# Mutating an antibody Fv against a nitrogen fixation protein

The site on this nitrogen fixation protein from Alphaproteobacteria posed a problem of mixed chemistry. Leucines, valines and prolines lay among acidic and basic side chains, so a binder had to cover nonpolar surface while leaving nearby charges with either a partner or access to water.

Target sequence: MTTLTCPSAPASPGAVLLGMKGAEGRIVPLRTRMEVDAEFLASASRQGPPEARMRFASPCRSEGCAQWTGTACGIIQRVLDHIDRLPDPPLLAETLPPCTIRQSCRWFSDRGRPACAACDLVVTDQVAAGS

Starting Fv: VH: QVQLVQSGAEVKKPGASVKVSCKASGYNFLEGYLHWVRQAPGQGLEWMGRIKPESGTTKYAPRLQDRVTMTRDTSTSTVYMELSSLRSEDTAVYYCARLYSNGRSYWGQGTTVTVSS VL: DVVMTQSPLSLPVTLGQPASISCKSSQSLQFLGYLYMLNWFQQRPGQSPRRLIYWASRRASGVPDRFSGSGSGTDFTLKISRVEAEDVGVYYCMQSLHLPMTFGQGTRLEIK

In silico complex, binder last:
């Protein structure tokens, strides 16, 4: 049994930094695995919550996560369902963005390519505020 | 490569109907949406609606919804836009378009529909 | 329907100089609290439209970096840092949040 990876985890020691917000508001992925520690996070927090500027990954807690629906991750489900109501849902990926965790990604496992097309739209502290 | 090829120009009288086709190739036809946008001579762009080829479900611009019907044929990878009760104001170039999440867009070559008595 | 208002409607520009086009919407284009569903299209003479910018500030794949978009809420701007001869055409903003999607009236860019 392979534990899947949450691609929008809180900024906690031991999390993997996936990418950083670029000039266009898009998460620019790191090309290598970078696990963060308390010192990194203390420094990053001086400019506000790291989750506003950075994307982190941790093991998916499934039923241990407040966002779990009983069968899937509620964050990506709600985001994609909300996006699908738009006149032109931005769910059609011509090519997938680079991703170091796609093979084990909870969101990719749950929703496939549309999850990757919408992934950089999700800002952890703005969509997960009620968790 | 994504390609959208539309049917040829049409001349119609007021009160008639027109059906424009858009044949898609170079991608999975059942993935995503196709939009219809028209442009009257010397005028700007007007979004008419869109269809999801996988399910056949549609959304139309409200001011056209009583006269427009969008359908698809999955066996020929073709989408159709039919506009009924034509008026001179419907004279336009009609485009089909496909939009991707990386911002890139693909458009048909356009179909000129002329409505004149 | 959401009204999209562009200015200027006619924009003569000297080759190599910057150009700026304003687009204002009659309603907020904010989605999910942090996204703005505003697009910019270019239509060269005799051609089909081409998307340049989506979500207010993101360049579509394959679009040169001399094109940039900015703005929020109801006020948006398209900028061309150095106009080239191939940039001649009509530029449209379009909102993609509210049904129906609606375009601005267009801005005709010409080399003077």
């Amino acid at each position: 049994m392979t534990t899947l990876t949450c691609p929008s985890a809180p900024a906690s020691p031991g999390a993997v930094l996936l990418g950083m917000k670029g000039a266009e508001g898009r998460i620019v992925p790191l090309r290598t695995r970078m696990e963060v520690d308390a010192e990194f996070l203390a420094s990053a927090s001086r400019q506000g919550p790291p989750e506003a500027r950075m994307r982190f990954a941790s093991p998916c807690r499934s039923e241990g996560c407040a966002q779990w629906t009983g069968t899937a991750c509620g964050i990506i489900q709600r985001v994609l369902d909300h996006i699908d109501r738009l006149p032109d849902p931005p769910l059609l990926a011509e090519t997938l963005p680079p991703c170091t965790i796609r093979q084990s990604c909870r969101w990719f496992s749950d929703r496939g390519r549309p999850a990757c097309a919408a992934c950089d739209l999700v800002v952890t502290d703005q969509v997960a505020a009620g968790s | 490569q994504v390609q959208l090829v539309q049917s040829g120009a049409e001349v119609k009288k007021p009160g008639a109907s027109v059906k424009v086709s858009c044949k898609a190739s170079g991608y999975n036809f059942l993935e995503g949406y196709l939009h219809w946008v028209r442009q009257a001579p010397g005028q700007g762009l007007e979004w008419m609606g869109r269809i999801k080829p996988e399910s056949g479900t549609t959304k139309y611009a409200p001011r056209l919804q009583d006269r427009v019907t969008m359908t698809r044929d999955t066996s020929t990878s073709t989408v159709y836009m039919e506009l009924s009760s034509l008026r001179s104001e419907d004279t336009a170039v009609y485009y089909c378009a496909r939009l991707y999440s990386n911002g890139r867009s693909y458009w048909g070559q356009g179909t000129t529909v002329t409505v004149s008595s | 329907d959401v009204v999209m208002t562009q200015s200027p409607l006619s924009l003569p520009v000297t080759l190599g100089q910057p150009a700026s086009i304003s687009c204002k919407s009659s309603q907020s284009l904010q989605f999910l609290g942090y996204l703005y569903m505003l697009n910019w299209f270019q239509q060269r003479p005799g051609q089909s439209p081409r998307r340049l910018i989506y979500w207010a500030s993101r360049r579509a794949s394959g679009v040169p970096d001399r094109f940039s978009g900015s703005g929020s809420g109801t006020d948006f701007t398209l900028k061309i840092s150095r106009v080239e001869a191939e940039d001649v055409g009509v530029y449209y903003c379009m909102q993609s949040l509210h049904l129906p999607m609606t375009f601005g009236q267009g801005t005709r860019l010409e080399i003077k």

All structures and binding outcomes here were predicted by a model, and none was measured experimentally. Binder residues carry H: (heavy chain) or L: (light chain), target residues have no prefix, and numbering is sequential along each chain. Each step mutated the baseline, the best design up to that point.

## Step 1. H:33 and H:106

Mutating Y to M at position H:33 and Y to I at position H:106 was predicted to weaken binding, and the baseline stood. H:Y33 in CDR-H1 had hydrogen-bonded to D84 and rested against P89, while H:Y106 in CDR-H3 had hydrogen-bonded to E94. Neither replacement has a hydroxyl or a ring, which may explain the loss, but the variant could not be placed reliably and neither mutation was tested alone.

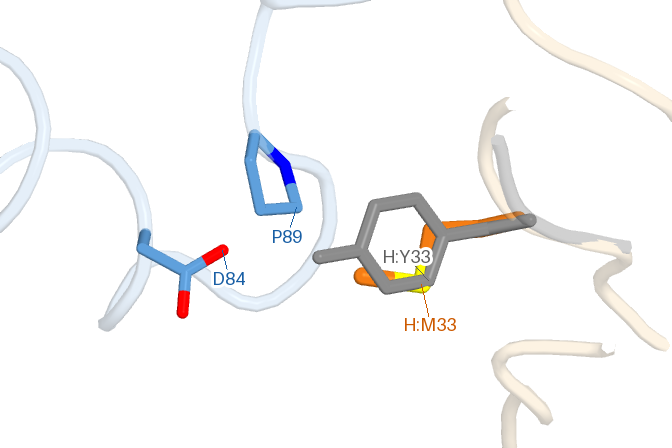
Y to M at position H:33, overlaid on the baseline pose, with the old side chain gray, the new one orange and target residues D84 and P89 blue. In every panel, a dashed line is a polar contact in that particular model; the discussion ignores those that don't recur across predictions.

## Step 2. H:28

N to T at position H:28 left predicted binding about the same and was not kept. Neither side chain made a lasting contact from this CDR-H1 position, so exchanging small polar residues probably mattered little.

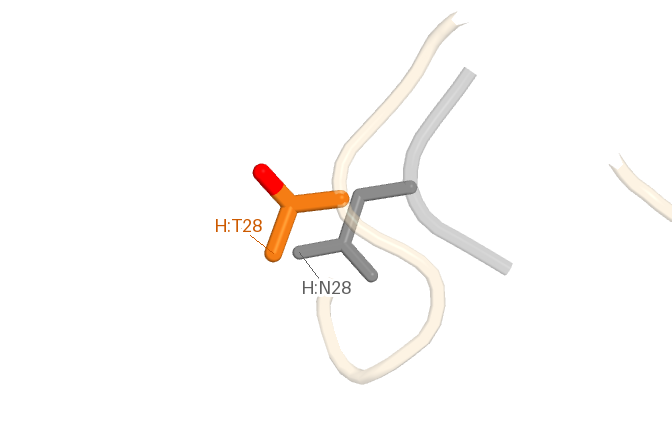
N to T at position H:28, with no target residue near enough to draw.

## Step 3. H:102 and L:34

With N to R at position H:102 and Y to H at position L:34, the design was more likely to bind, by the model, and became the baseline. In CDR-L1, L:H34 kept tyrosine's hydrogen bond to the L121 backbone and its contact with V123. It gave up packing against L121 and V127 but added a hydrogen bond to the G25 backbone, perhaps because its compact polar ring fitted between the two segments.

In CDR-H3, H:102 exchanged a hydrogen bond to E94 for a place near the like-charged R26, which was no obvious advantage. Elsewhere, L:L32 reached V79, H:E31 lost contact with L92 and R113, and H:Y33 lost its bond to D84. The gain could not be assigned to either mutation alone.

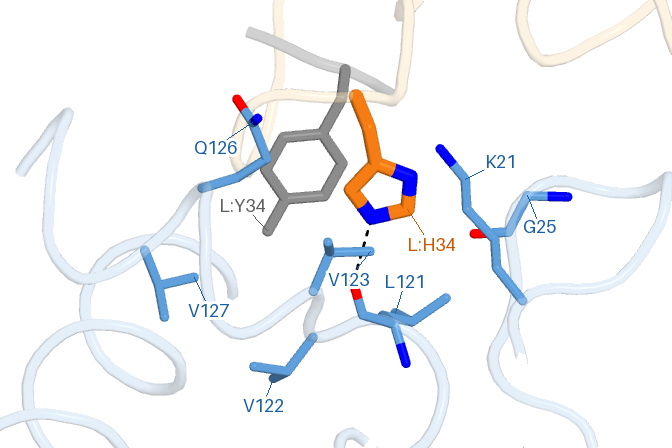
Y to H at position L:34, among target residues including G25, L121, V123 and V127.

## Step 4. L:34 and L:101

H to F at position L:34, combined with M to I at position L:101, was predicted to weaken binding greatly, and both were dropped. No dependable pose emerged. Phenylalanine's side chain cannot form histidine's hydrogen bonds to G25 and L121, and branched isoleucine may have fitted P87 less well than the flexible methionine of CDR-L3.

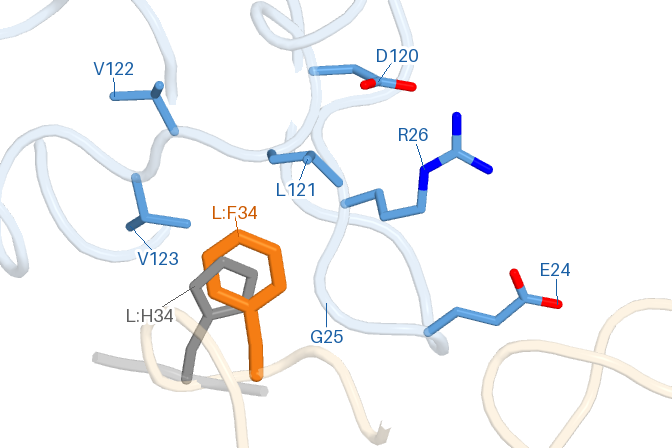
H to F at position L:34, with G25, L121, V123 and neighboring target residues.

## Step 5. H:98 and L:101

R to K at position H:98 and M to L at position L:101 made the design far less likely to bind, by the model, and were discarded. H:R98 had only grazed L91, and L:M101 had lain against P87. The variant's placement was uncertain, and these modest contacts did not explain so large a loss. Steps 4 and 5 both removed L:M101, which suggested a role for it without isolating one.

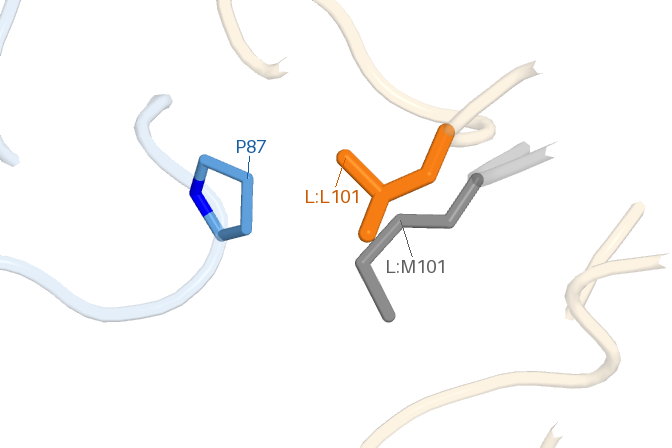
M to L at position L:101, beside target P87.

## Step 6. H:102 and L:96

Pairing R to Y at position H:102 with S to R at position L:96 was predicted to weaken binding sharply, so the baseline remained. H:R102 had sat near R26, and L:S96 in CDR-L3 had lightly touched L86 and P87. A long cation may have been hard to accommodate beside those nonpolar residues, although without a trustworthy pose the tyrosine could not be excluded as the cause.

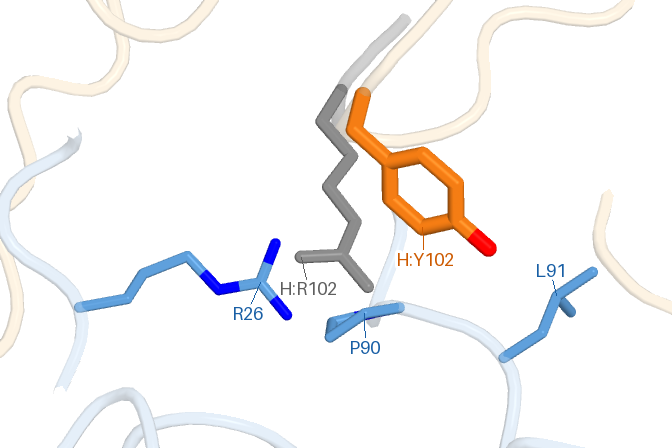
R to Y at position H:102, overlaid on the baseline pose near target R26, P90 and L91.

## Step 7. H:100 and L:96

Y to N at position H:100 and S to D at position L:96 were together predicted to strengthen binding, and both were carried forward. Their own contacts did not change: H:100 still bonded to D88 through its backbone and leaned on L91, and L:96 still brushed L86 and P87. However, the adjacent H:S101 gained hydrogen bonds to the D88 backbone, so the benefit may have come indirectly, through how the loops settled.

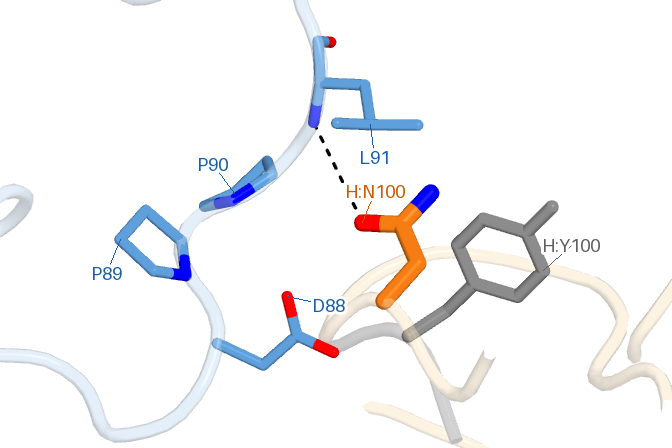
Y to N at position H:100, alongside target D88, P89, P90 and L91.

## Step 8. L:30 and L:58

After Q to V at position L:30 and R to N at position L:58, the model rated the design more likely to bind, making it the baseline. Neither residue at L:30 held a steady contact. In CDR-L2, L:R58 had formed a salt bridge and a hydrogen bond with E24, but had also brought positive charge close to R26. Asparagine retained only the packing against E24, so relief of repulsion may have outweighed the lost bonds. L:H34 also gained a hydrogen bond to K21 and L:L35 met G25, while H:Y33 and H:S101 each lost a contact with D88.

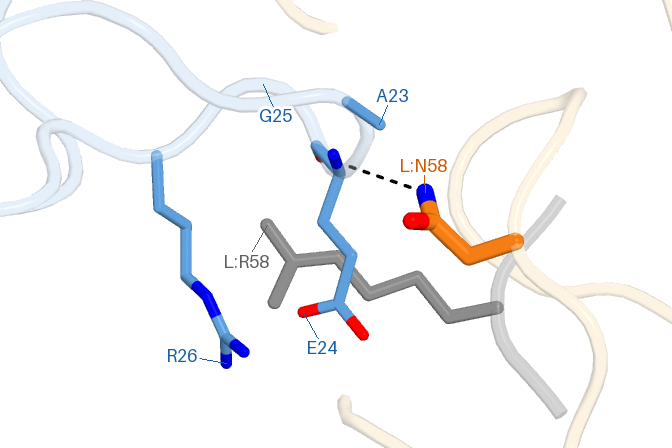
R to N at position L:58, with target A23, E24, G25 and R26.

## Step 9. H:31

E to D at position H:31 made no appreciable difference to predicted binding and was not adopted. The shorter side chain no longer reached L91, and its negative charge remained near E94. That L91 contact apparently contributed little.

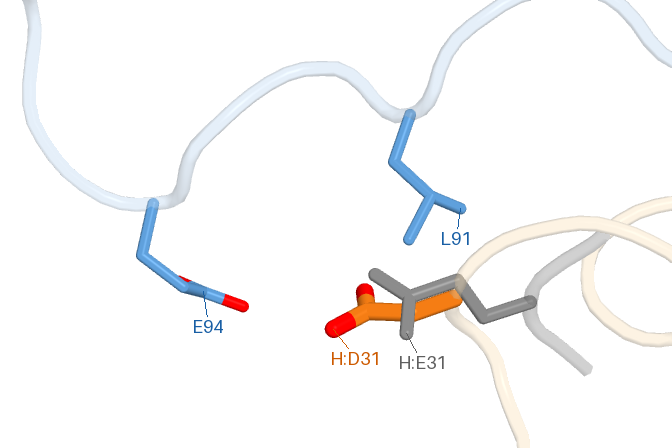
E to D at position H:31, near target L91 and E94.

## Step 10. L:31

F to L at position L:31 was predicted to strengthen binding and entered the baseline. Phenylalanine had touched H82, I83 and L86, whereas leucine touched only L86. Meanwhile H:Y33 regained packing against D88, H:R102 settled against R26, and L:H34 lost its bond to K21. A smaller nonpolar side chain beside the target helix may have let the heavy chain sit closer.

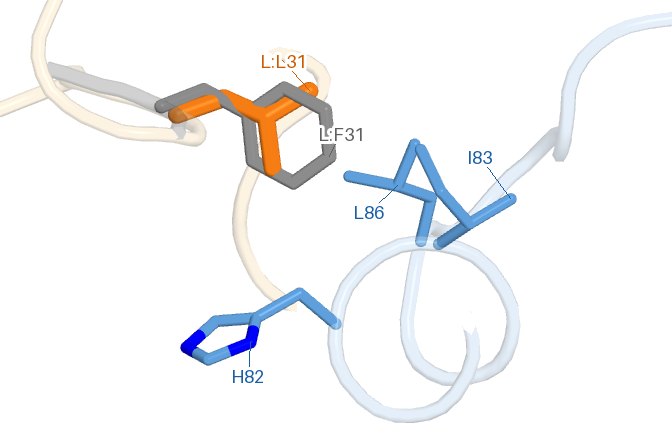
F to L at position L:31, with target H82, I83 and L86.

## Step 11. L:58

Reverting N to R at position L:58 left the design less likely to bind, by the model, so asparagine stayed. In this baseline L:N58 both packed against E24 and hydrogen-bonded to its backbone. Arginine kept only the packing, and framework residue L:Y54 lost its own hold on E24. H:R102 traded packing against R26 for a salt bridge to D120, which apparently did not compensate. This supported a contribution from asparagine in step 8.

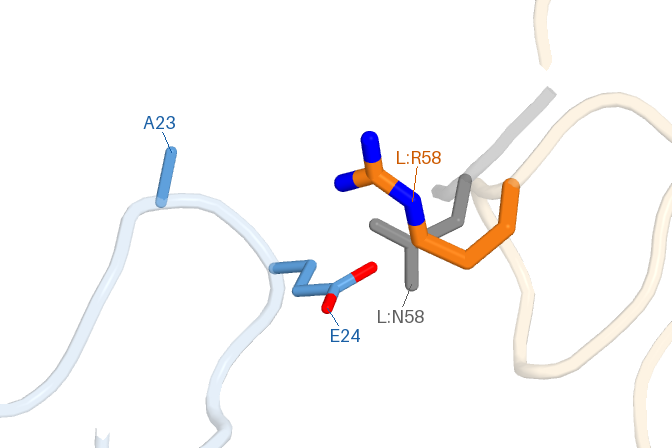
N to R at position L:58, next to target A23 and E24.

## Step 12. L:34 and L:58

H to L at position L:34 with N to H at position L:58 was predicted to weaken binding severely, and neither was retained. The original residues had hydrogen-bonded to the backbones of L121 and E24, respectively. Leucine has no polar group for the first bond, and bulkier histidine may have disturbed the second, but the pose was too uncertain to confirm either idea.

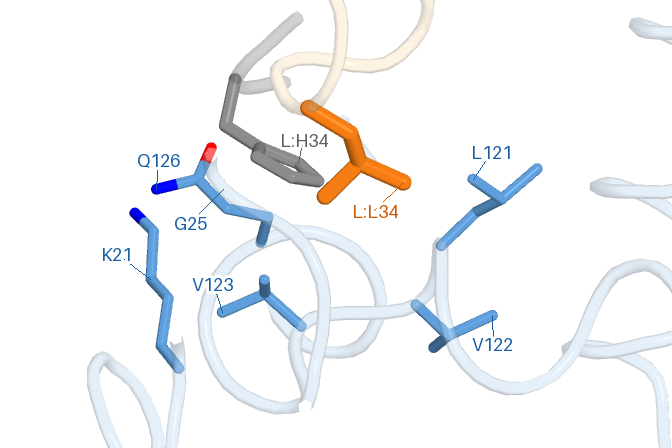
H to L at position L:34, among target residues including K21, G25, L121 and V123.

## Step 13. L:58

By the model, N to D at position L:58 made binding less likely, and the baseline was unchanged. Aspartate formed a salt bridge with R26, but lost asparagine's contacts with E24 and placed a like charge beside it. L:Y54 again lost E24, and gains at H:S101 and L:L31 did not offset the losses. With opposite target charges so close together, a neutral amide seemed to suit this position better than either charge.

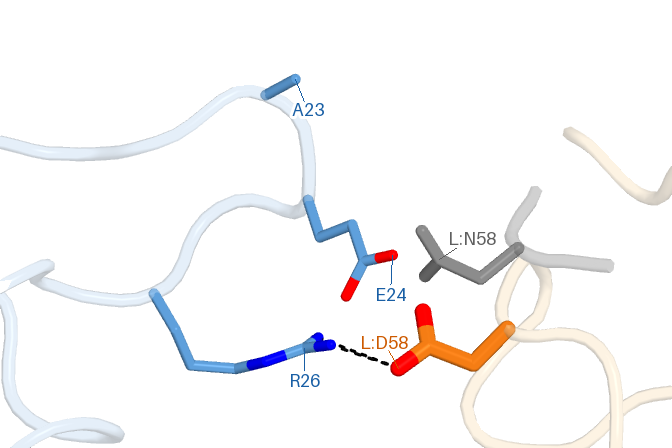
N to D at position L:58, with target A23, E24 and R26.

## Step 14. L:96

Reverting D to S at position L:96 was predicted to weaken binding, so aspartate was kept. Both residues only skimmed L86 and P87, and direct contacts therefore did not explain the result. H:Y33 lost its packing against D88 while H:S101 gained a hydrogen bond there, hinting at an indirect effect on loop position.

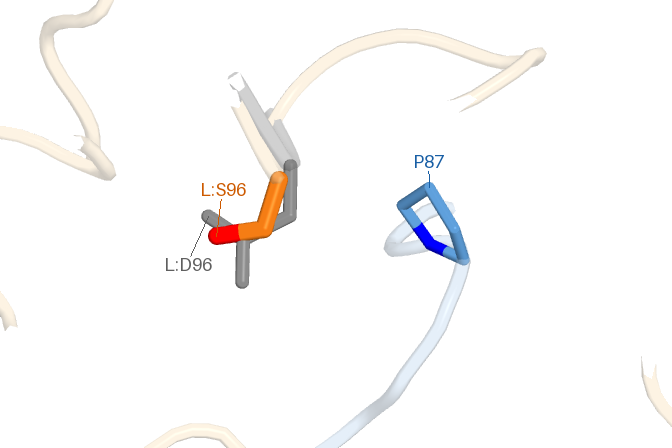
D to S at position L:96, beside target P87.

## The resulting design and the site's preferences

The best design was the one reached in step 10, carrying H:N100, H:R102, L:V30, L:L31, L:H34, L:N58 and L:D96. By the model, it was far more likely to bind than the starting Fv, and its interface was predicted with confidence.

Final Fv: VH: QVQLVQSGAEVKKPGASVKVSCKASGYNFLEGYLHWVRQAPGQGLEWMGRIKPESGTTKYAPRLQDRVTMTRDTSTSTVYMELSSLRSEDTAVYYCARLNSRGRSYWGQGTTVTVSS VL: DVVMTQSPLSLPVTLGQPASISCKSSQSLVLLGHLYMLNWFQQRPGQSPRRLIYWASNRASGVPDRFSGSGSGTDFTLKISRVEAEDVGVYYCMQDLHLPMTFGQGTRLEIK

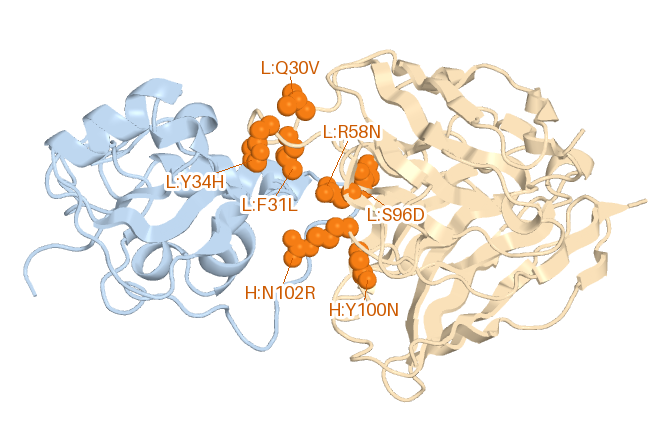
The final complex, with the target pale blue, the binder pale orange and side chains that differ from the start as orange spheres.

The predictions favored a binder that surrounded the target loop from L86 to P89. H:H35 and the H:N100 backbone hydrogen-bonded to D88, H:R50 bonded to the P87 backbone, and the H:Y33 ring lay against D88 and P89. Aliphatic side chains covered the nonpolar surface: L:L31 and L:M37 on L86, L:L99 and L:M101 on P87, and L:L32 on the neighboring V79, H82, L121 and V127. L:L35 and L:W55 also covered L121, while L:Y54 and L:N58 held E24.

Single mutations gave the clearest predicted preferences: leucine over phenylalanine at L:31, neutral asparagine over arginine or aspartate at L:58, and aspartate over serine at L:96. Conservative changes at H:28 and H:31 made little difference. Less certainly, because the mutations came in pairs, the predictions favored keeping a hydrogen-bonding ring at L:34, methionine at L:101 and the tyrosines at H:33 and H:106, and avoiding arginine at L:96 together with tyrosine at H:102.